# Shaping a nanobody against a Bacillaceae nucleotidyltransferase

The surface covered by this nanobody belongs to a nucleotidyltransferase from Bacillaceae. It takes in a loop near the start of the target chain, a helix bearing aromatic side chains, and the acidic end of another helix, followed by a loop carrying a tyrosine. All structures and binding effects described here come from computation, and none is measured.

Target sequence, possibly one domain of the enzyme: MKNNSVQQPNLASSDRNDILAYLKHIIKDELKENACNVYLFGSWARNEEKRTSDIDIAIDSKNILSEKCWVEISERIEESYLPYRVDIINLSNTSEAIKEKVMKEGILWKD

Starting nanobody: QVQLQESGGGLVQPGGSLRLSCAASGRIFNVISMSWFRQAPGKEREFVAVADVKLDYTFYADSVQGRFTVSRDDAKNTVYLQMNSLKPEDTAVYYCAIRIRLGRGSYEDYWGQGTQVTVSS

Predicted complex (target, then binder):
Amino acid sequence: MKNNSVQQPNLASSDRNDILAYLKHIIKDELKENACNVYLFGSWARNEEKRTSDIDIAIDSKNILSEKCWVEISERIEESYLPYRVDIINLSNTSEAIKEKVMKEGILWKD
Amino acid sequence: QVQLQESGGGLVQPGGSLRLSCAASGRIFNVISMSWFRQAPGKEREFVAVADVKLDYTFYADSVQGRFTVSRDDAKNTVYLQMNSLKPEDTAVYYCAIRIRLGRGSYEDYWGQGTQVTVSS
Repeated sequence: MKNNSVQQPNLASSDRNDILAYLKHIIKDELKENACNVYLFGSWARNEEKRTSDIDIAIDSKNILSEKCWVEISERIEESYLPYRVDIINLSNTSEAIKEKVMKEGILWKD
Repeated sequence: QVQLQESGGGLVQPGGSLRLSCAASGRIFNVISMSWFRQAPGKEREFVAVADVKLDYTFYADSVQGRFTVSRDDAKNTVYLQMNSLKPEDTAVYYCAIRIRLGRGSYEDYWGQGTQVTVSS
């Protein structure tokens, strides 16, 4: 029973809103002491995501976030049961095309 | 390094309740989460519930939302699953798991042997 029954955990059977709420909680907890805006954008923001779609997150920080901070966010997501790749960008250090996309469709998660 | 022991499974009528327990022993440090999964005959193991330790946050599969509650007793290194309003579709072997941080995004999962829950009239 034991070794044939073991399987990798995942949250794929969960509602999209519950997936996003969990991710939001992870990110807000890591950034709770930082003055920054956090946005969901891309296909998940437009309700057009497919099973293979990355979850796209933009962070716009008034102060430069430390390398430790960026690493901690990534590690927290990797440790979770989230079955999706999460792409996190620094909004102040990205293309104008991406900045416009976030302005057009971004959903504010933290301010 | 970590051993998990589930208990509390059994036979119950539709609409009934059961409470599963999972006690962790061994070197219990840097716990990320404690969780429940289940596997029905002929089906893949599926997620049921998780208690995220750092966030003190609980998360459930849609199929059990509102009926199941996960909780923890940190002093006993034990996670519980309270199952209410049980349906025949909940019949499965229930497994607990603990996720331990190893560092730098690395982790290790430990699984219990499972406990049978059967919902039948």

Residues are numbered sequentially along each chain, without an antibody numbering scheme. Mutations are always in the binder. Each variant is built from and compared with the baseline, meaning the best design up to that point.

## CDR2 and CDR3 at the target helices

The first variant combines D52Y in CDR2 with G105D in CDR3, and its predicted binding is far worse than the baseline's. Binder Asp52 originally hydrogen bonds to target Tyr22, while binder Gly105 grazes target Glu75 and Glu78. The variant has no reliable placement on the target. A bulky ring at 52 or an added negative charge near the glutamates could be responsible.

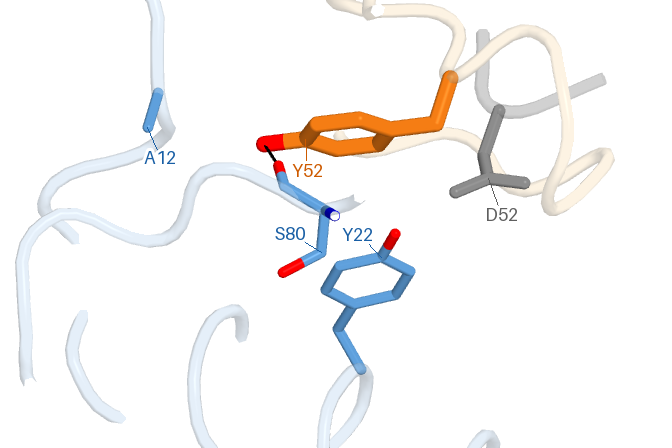
D52Y is shown with target Ala12, Tyr22 and Ser80, with the old side chain gray, the new one orange and target residues blue, as in all close-ups. Here and below, any dashes link polar atoms that lie close in one sampled model; the text goes by what most predictions agree on, which may be fewer bonds.

With K54Y and D109Y in place, the binder is predicted to underperform the baseline by a wide margin. In the baseline, CDR2 Lys54 forms a salt bridge with target Glu30, despite lying near the positive target Arg76, and CDR3 Asp109 has no steady partner. Tyrosine cannot keep that bridge, but the complex is too uncertain to apportion the loss.

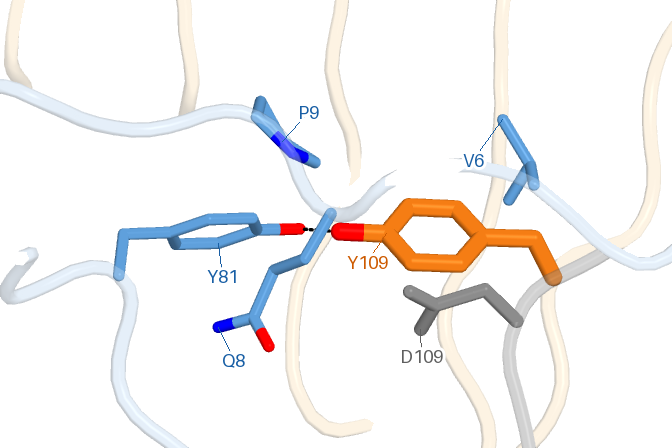
D109Y is shown with target Val6, Gln8, Pro9 and Tyr81.

Against the baseline, D52H alone likely loses heavily on binding. No dependable binding geometry emerges to replace the contact between binder Asp52 and target Tyr22. Histidine, like tyrosine, adds a ring and removes a negative charge, so this position may need a small or acidic side chain.

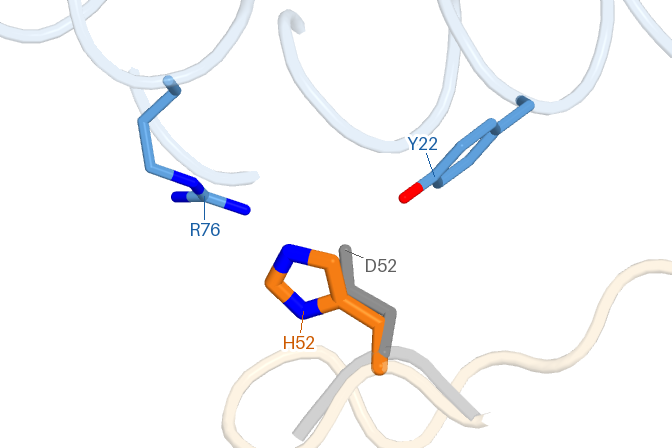
D52H, with the variant laid onto the earlier design's pose, is shown with target Tyr22 and Arg76.

R99T is expected to weaken binding greatly. CDR3 Arg99 donates hydrogen bonds to the backbone of target Glu79 and Ser80 and lies against target Tyr81. Its long side chain and guanidinium tip suit the carbonyls exposed at a helix end. Threonine is probably too short to substitute, and the model cannot place this variant with confidence.

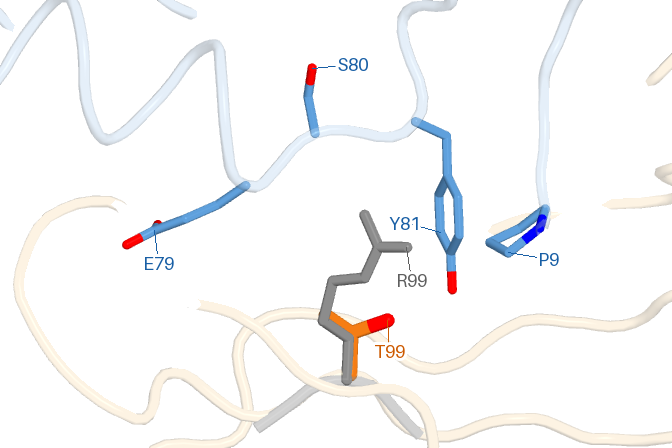
R99T, with the variant laid onto the earlier design's pose, is shown with target Pro9, Glu79, Ser80 and Tyr81.

For R101N, the computed verdict is strongly unfavorable. CDR3 Arg101 forms a salt bridge with target Glu79, although target Arg76 is also close. Asparagine is shorter and neutral, and the variant's position is unresolved. The attraction to the glutamate appears to outweigh any repulsion from the neighboring arginine.

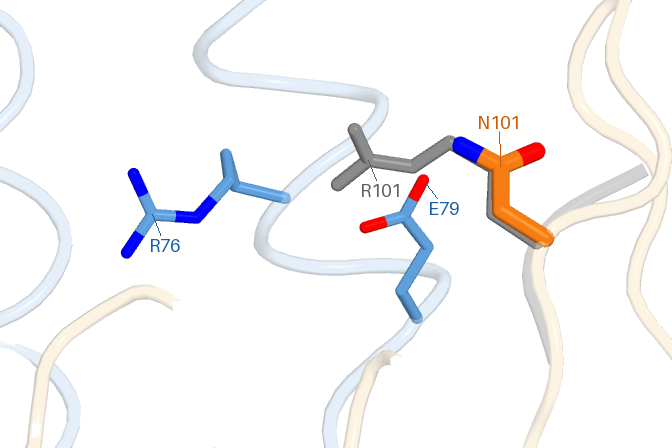
R101N, with the variant laid onto the earlier design's pose, is shown with target Arg76 and Glu79.

According to the prediction, the variant carrying R101V and Y107R binds far worse than the baseline. Both original CDR3 residues contact target Glu79, and the variant finds no convincing fit. A new arginine at 107 evidently does not make up for the one lost at 101, though its own effect is not isolated.

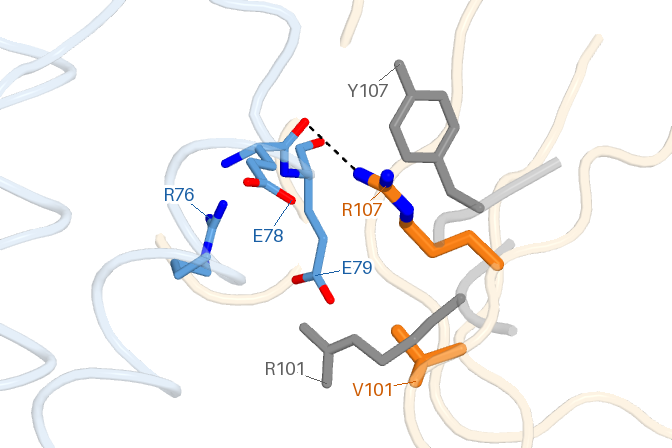
Y107R and R101V are shown with target Arg76, Glu78 and Glu79.

## CDR1, CDR3 and the target loops

The S33P mutation in CDR1 gives worse predicted binding than the baseline. Binder Ser33 only brushes target Tyr81, whereas proline rests against it, and binder Arg99 and Asp109 gain contacts with target Pro9. However, framework Phe37 loses target Tyr81. The contacts do not clearly explain the decline, although proline's constrained backbone may suit this loop poorly.

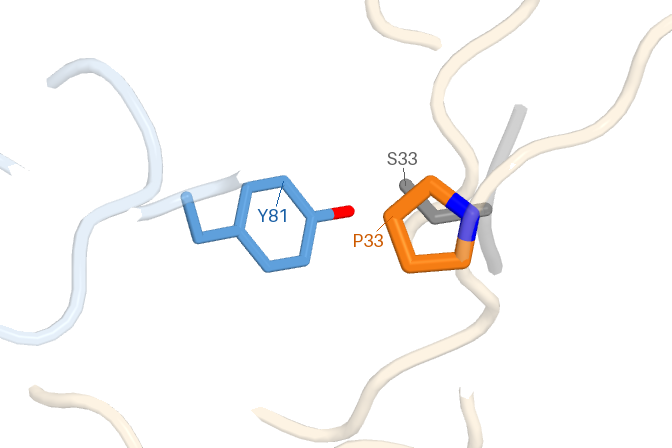
S33P is shown with target Tyr81.

With only D109Y in place, the binder is predicted to underperform the baseline. Binder Asp109 has no steady contact to lose and the variant cannot be placed reliably, so the cause is unclear. The decline is smaller than with K54Y included, suggesting that replacing binder Lys54 carries its own cost.

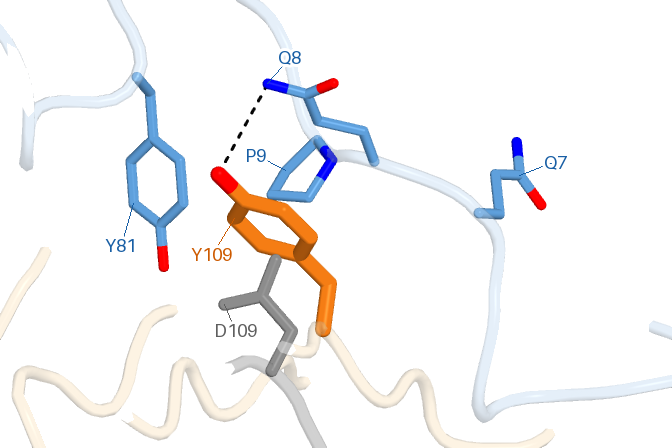
D109Y is shown with target Gln7, Gln8, Pro9 and Tyr81.

Against the baseline, S35G likely ties on binding. CDR1 Ser35 hydrogen bonds to target Tyr81, which glycine hardly reaches. Elsewhere, binder Ser33 settles against that tyrosine and binder Arg104 forms a salt bridge with target Glu75, while framework Asp62 loses target Ser14 and Asp15. Either these changes balance or the serine's hydrogen bond is worth little. The baseline keeps Ser35.

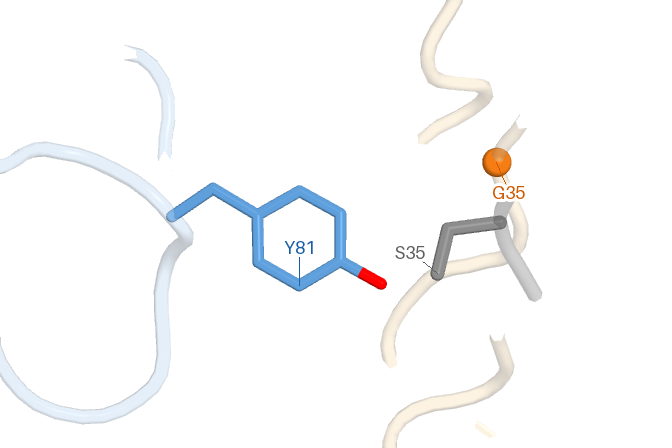
S35G is shown with target Tyr81.

The CDR1 pair I32V and S35A is expected to strengthen binding greatly. Binder Val32 retains isoleucine's contact with target Glu79, and binder Ala35 trades the hydrogen bond to target Tyr81 for nonpolar contact.

The binder also shifts. Its Ser33 now hydrogen bonds to target Tyr81, its Phe37 reaches target Asn10 and its Tyr57 reaches target Asp29, while its Asp52 and Leu55 leave target Tyr22. Slightly smaller side chains may let CDR1 seat better, but this variant cannot divide the credit. Both mutations enter the baseline.

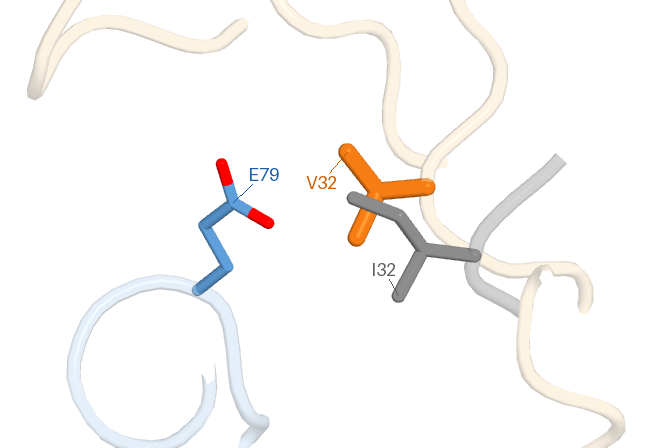
I32V is shown with target Glu79.

## The central contacts and their flanks

For Y57V with D109V, the computed verdict is strongly unfavorable. CDR2 Tyr57 spreads across target His25, Ile26, Asp29 and Arg76, and binder Asp109 now touches target Pro9. The variant has no trustworthy placement. Valine could hardly cover the area that the ring does, although the mutation at 109 may also contribute.

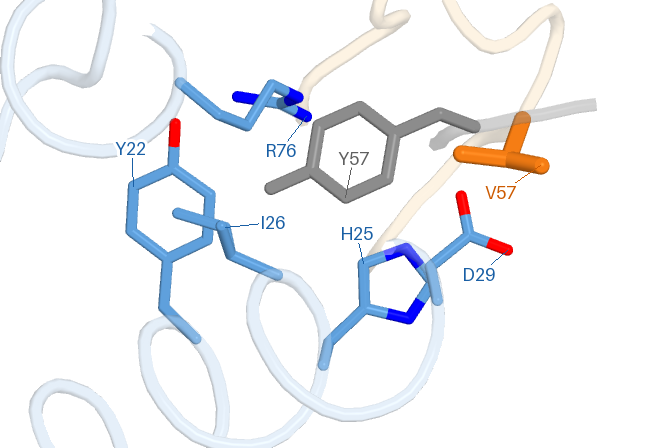
Y57V is shown with target Tyr22, His25, Ile26, Asp29 and Arg76.

According to the prediction, V32Y binds far worse than the baseline. Binder Tyr32 keeps valine's contact with target Glu79, touches target Ser80 and hydrogen bonds to the backbone of target Arg76. Yet the binder moves, with its Tyr57 leaving target Asp29 and its Phe59 leaving target Ala21 and His25. The large ring seems to gain local contacts at the expense of the wider fit.

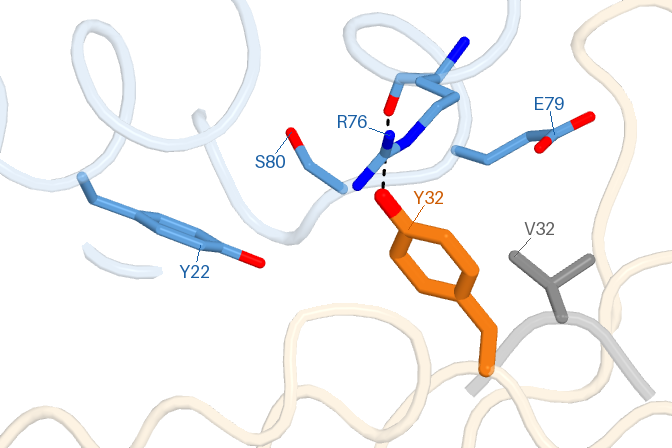
V32Y is shown with target Tyr22, Arg76, Glu79 and Ser80.

Combining V50Q with R99I gives far worse predicted binding than the baseline. CDR2 Val50 and CDR3 Arg99 both lie against target Tyr81, and the arginine now bonds to the backbone of target Pro9 as well as Glu79 and Ser80. No reliable complex emerges. Isoleucine cannot make those bonds, and glutamine makes a nonpolar contact polar, so either could be at fault.

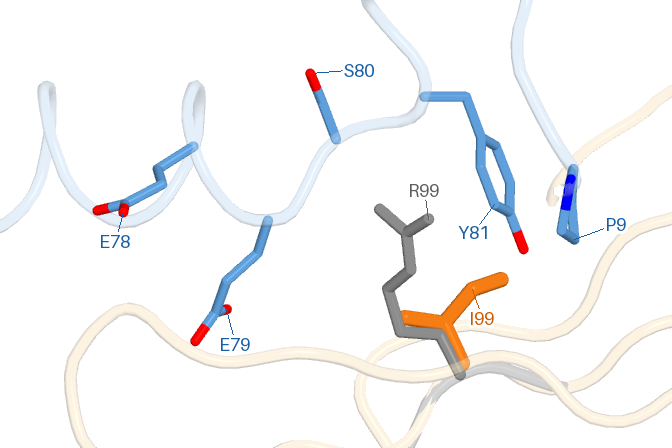
R99I, with the variant laid onto the earlier design's pose, is shown with target Pro9, Glu78, Glu79, Ser80 and Tyr81.

With R99K in place, the binder is predicted to fall far short of the baseline. Lysine keeps the positive charge and touches target Glu79 and Tyr81, but makes none of arginine's backbone hydrogen bonds. The binder shifts, and its Ser33 loses the bond to target Tyr81. Charge alone thus seems insufficient: the branched guanidinium group can bridge separate carbonyls in a way that lysine's tip does not here.

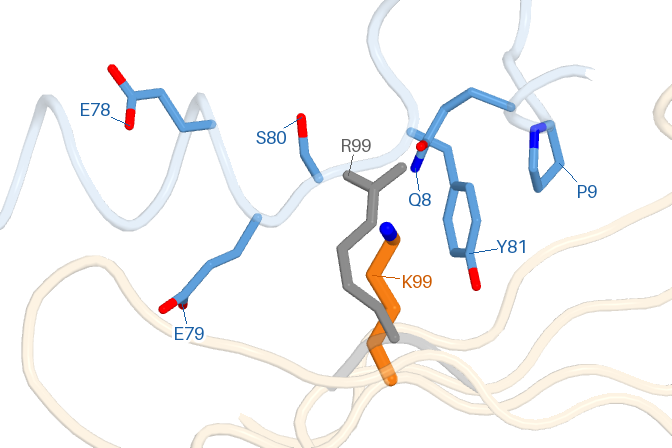
R99K is shown with target Gln8, Pro9, Glu78, Glu79, Ser80 and Tyr81.

## The aromatic face of CDR2

Against the baseline, Y57F with F59I likely ties on binding. The binder repositions so that its Phe57 covers target Ala21, Tyr22 and His25, the patch formerly held by its Phe59. The new Ile59 meets target Leu11, Ser14, Asp18, Ile19 and Tyr22. Binder Asp52 regains target Tyr22, but binder Ser33 loses its bond to target Tyr81 and binder Ala35 its contact. The exchange appears roughly even, and the baseline is unchanged.

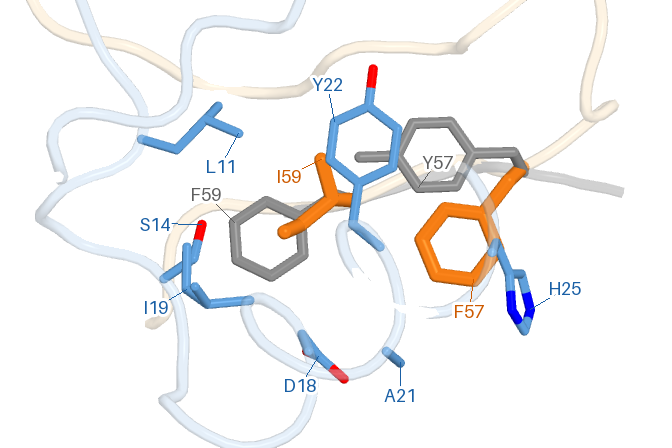
F59I and Y57F, with the old binder laid onto the new pose, are shown with target Leu11, Ser14, Asp18, Ile19, Ala21, Tyr22 and His25.

Y57F by itself is expected to strengthen binding. Binder Phe57 keeps tyrosine's contacts with target His25, Ile26, Asp29 and Arg76, and adds target Tyr22. Removing the hydroxyl may let the ring sit more snugly without burying a polar group. Comparison with the preceding variant suggests that F59I cancels this benefit. Y57F joins the baseline.

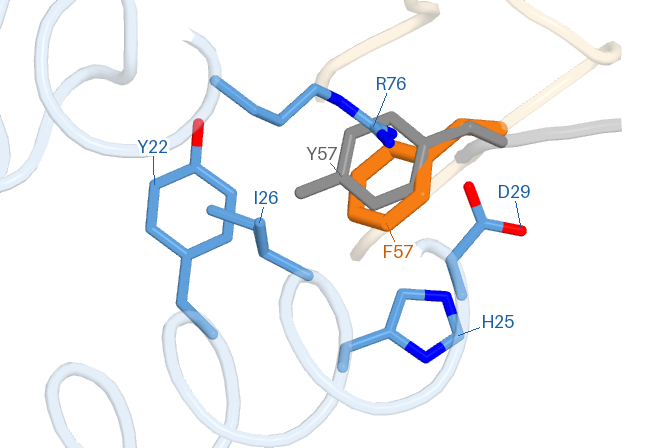
Y57F is shown with target Tyr22, His25, Ile26, Asp29 and Arg76.

## Around target Pro9 and Tyr81

For A97F with D109Y, the computed verdict is strongly unfavorable. Both original CDR3 residues touch target Pro9. Binder Phe97 keeps that contact, while binder Tyr109 meets target Gln8 instead. The binder shifts, separating its Ala35 from target Tyr81, its Phe37 from target Asn10 and its Phe47 from target Leu11. The added rings may crowd the loop, but their separate effects here are unknown.

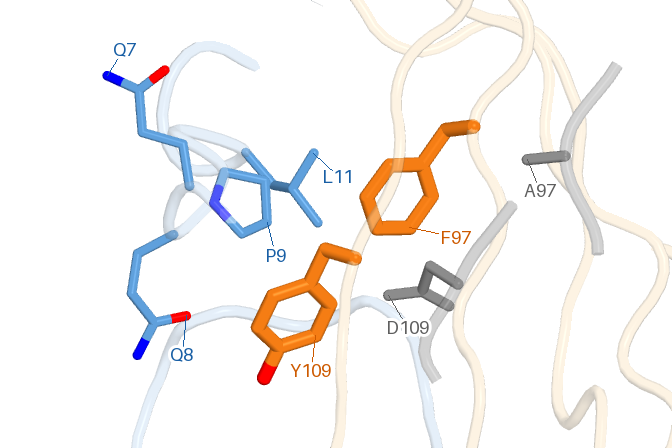
D109Y and A97F are shown with target Gln7, Gln8, Pro9 and Leu11.

According to the prediction, the reversion A35S binds far worse than the baseline. Like alanine, binder Ser35 touches target Tyr81, and it adds a hydrogen bond. Binder Phe37 and Phe47 also reach that tyrosine, but binder Lys54 loses its salt bridge with target Glu30. This single mutation shows that the model prefers Ala35 in this background. Given glycine's earlier tie with serine, a methyl group seems more useful here than either a hydroxyl or an empty space.

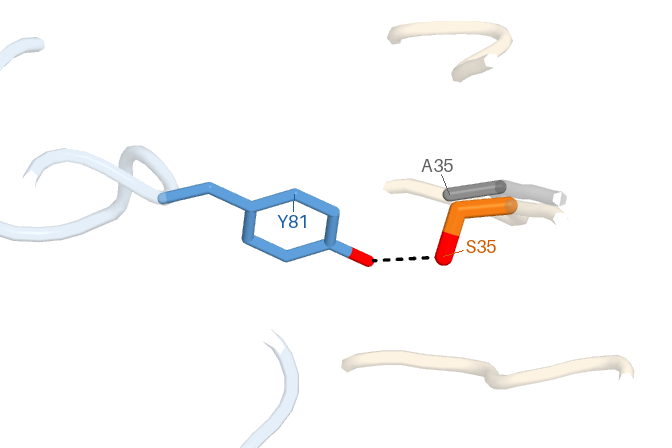
A35S is shown with target Tyr81.

## The resulting design

The best design carries I32V, S35A and Y57F. It has a confidently modelled interface and is predicted to bind far better than the starting nanobody.

Final sequence: QVQLQESGGGLVQPGGSLRLSCAASGRIFNVVSMAWFRQAPGKEREFVAVADVKLDFTFYADSVQGRFTVSRDDAKNTVYLQMNSLKPEDTAVYYCAIRIRLGRGSYEDYWGQGTQVTVSS

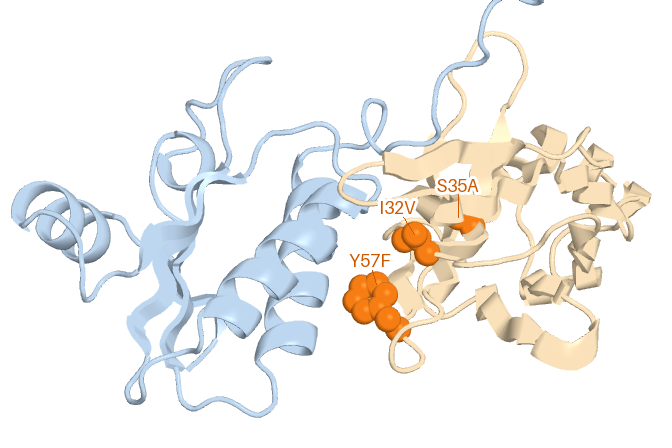
The whole final complex is shown with the target pale blue, the binder pale orange and the side chains that differ from the start as orange spheres.

## What this target asks of a binder

The predictions favor a close fit around target Tyr81, with alanine at binder position 35, serine at 33 and Val50 alongside. At 32, a compact aliphatic residue is preferred to tyrosine. Binder position 99 calls for arginine to link the backbone of target Pro9, Glu79 and Ser80, and even lysine is a poor substitute.

Along the target helix bearing Tyr22 and His25, the predictions favor phenylalanine at binder positions 57 and 59. They also favor keeping the binder's complementary charges: Arg101 for target Glu79, Lys54 for target Glu30, and Asp52, which in the final model pairs with target Arg76. Framework Phe37, Phe47 and Trp111 cover the target's N-terminal loop, though their importance is untested.

The changes to avoid, on these predictions, are bulky rings at binder positions 32, 52 and 109, proline at 33, and removal of the charged anchors. An added local contact is a poor guide by itself, since several variants gain one while giving up contacts elsewhere and are predicted to bind less well.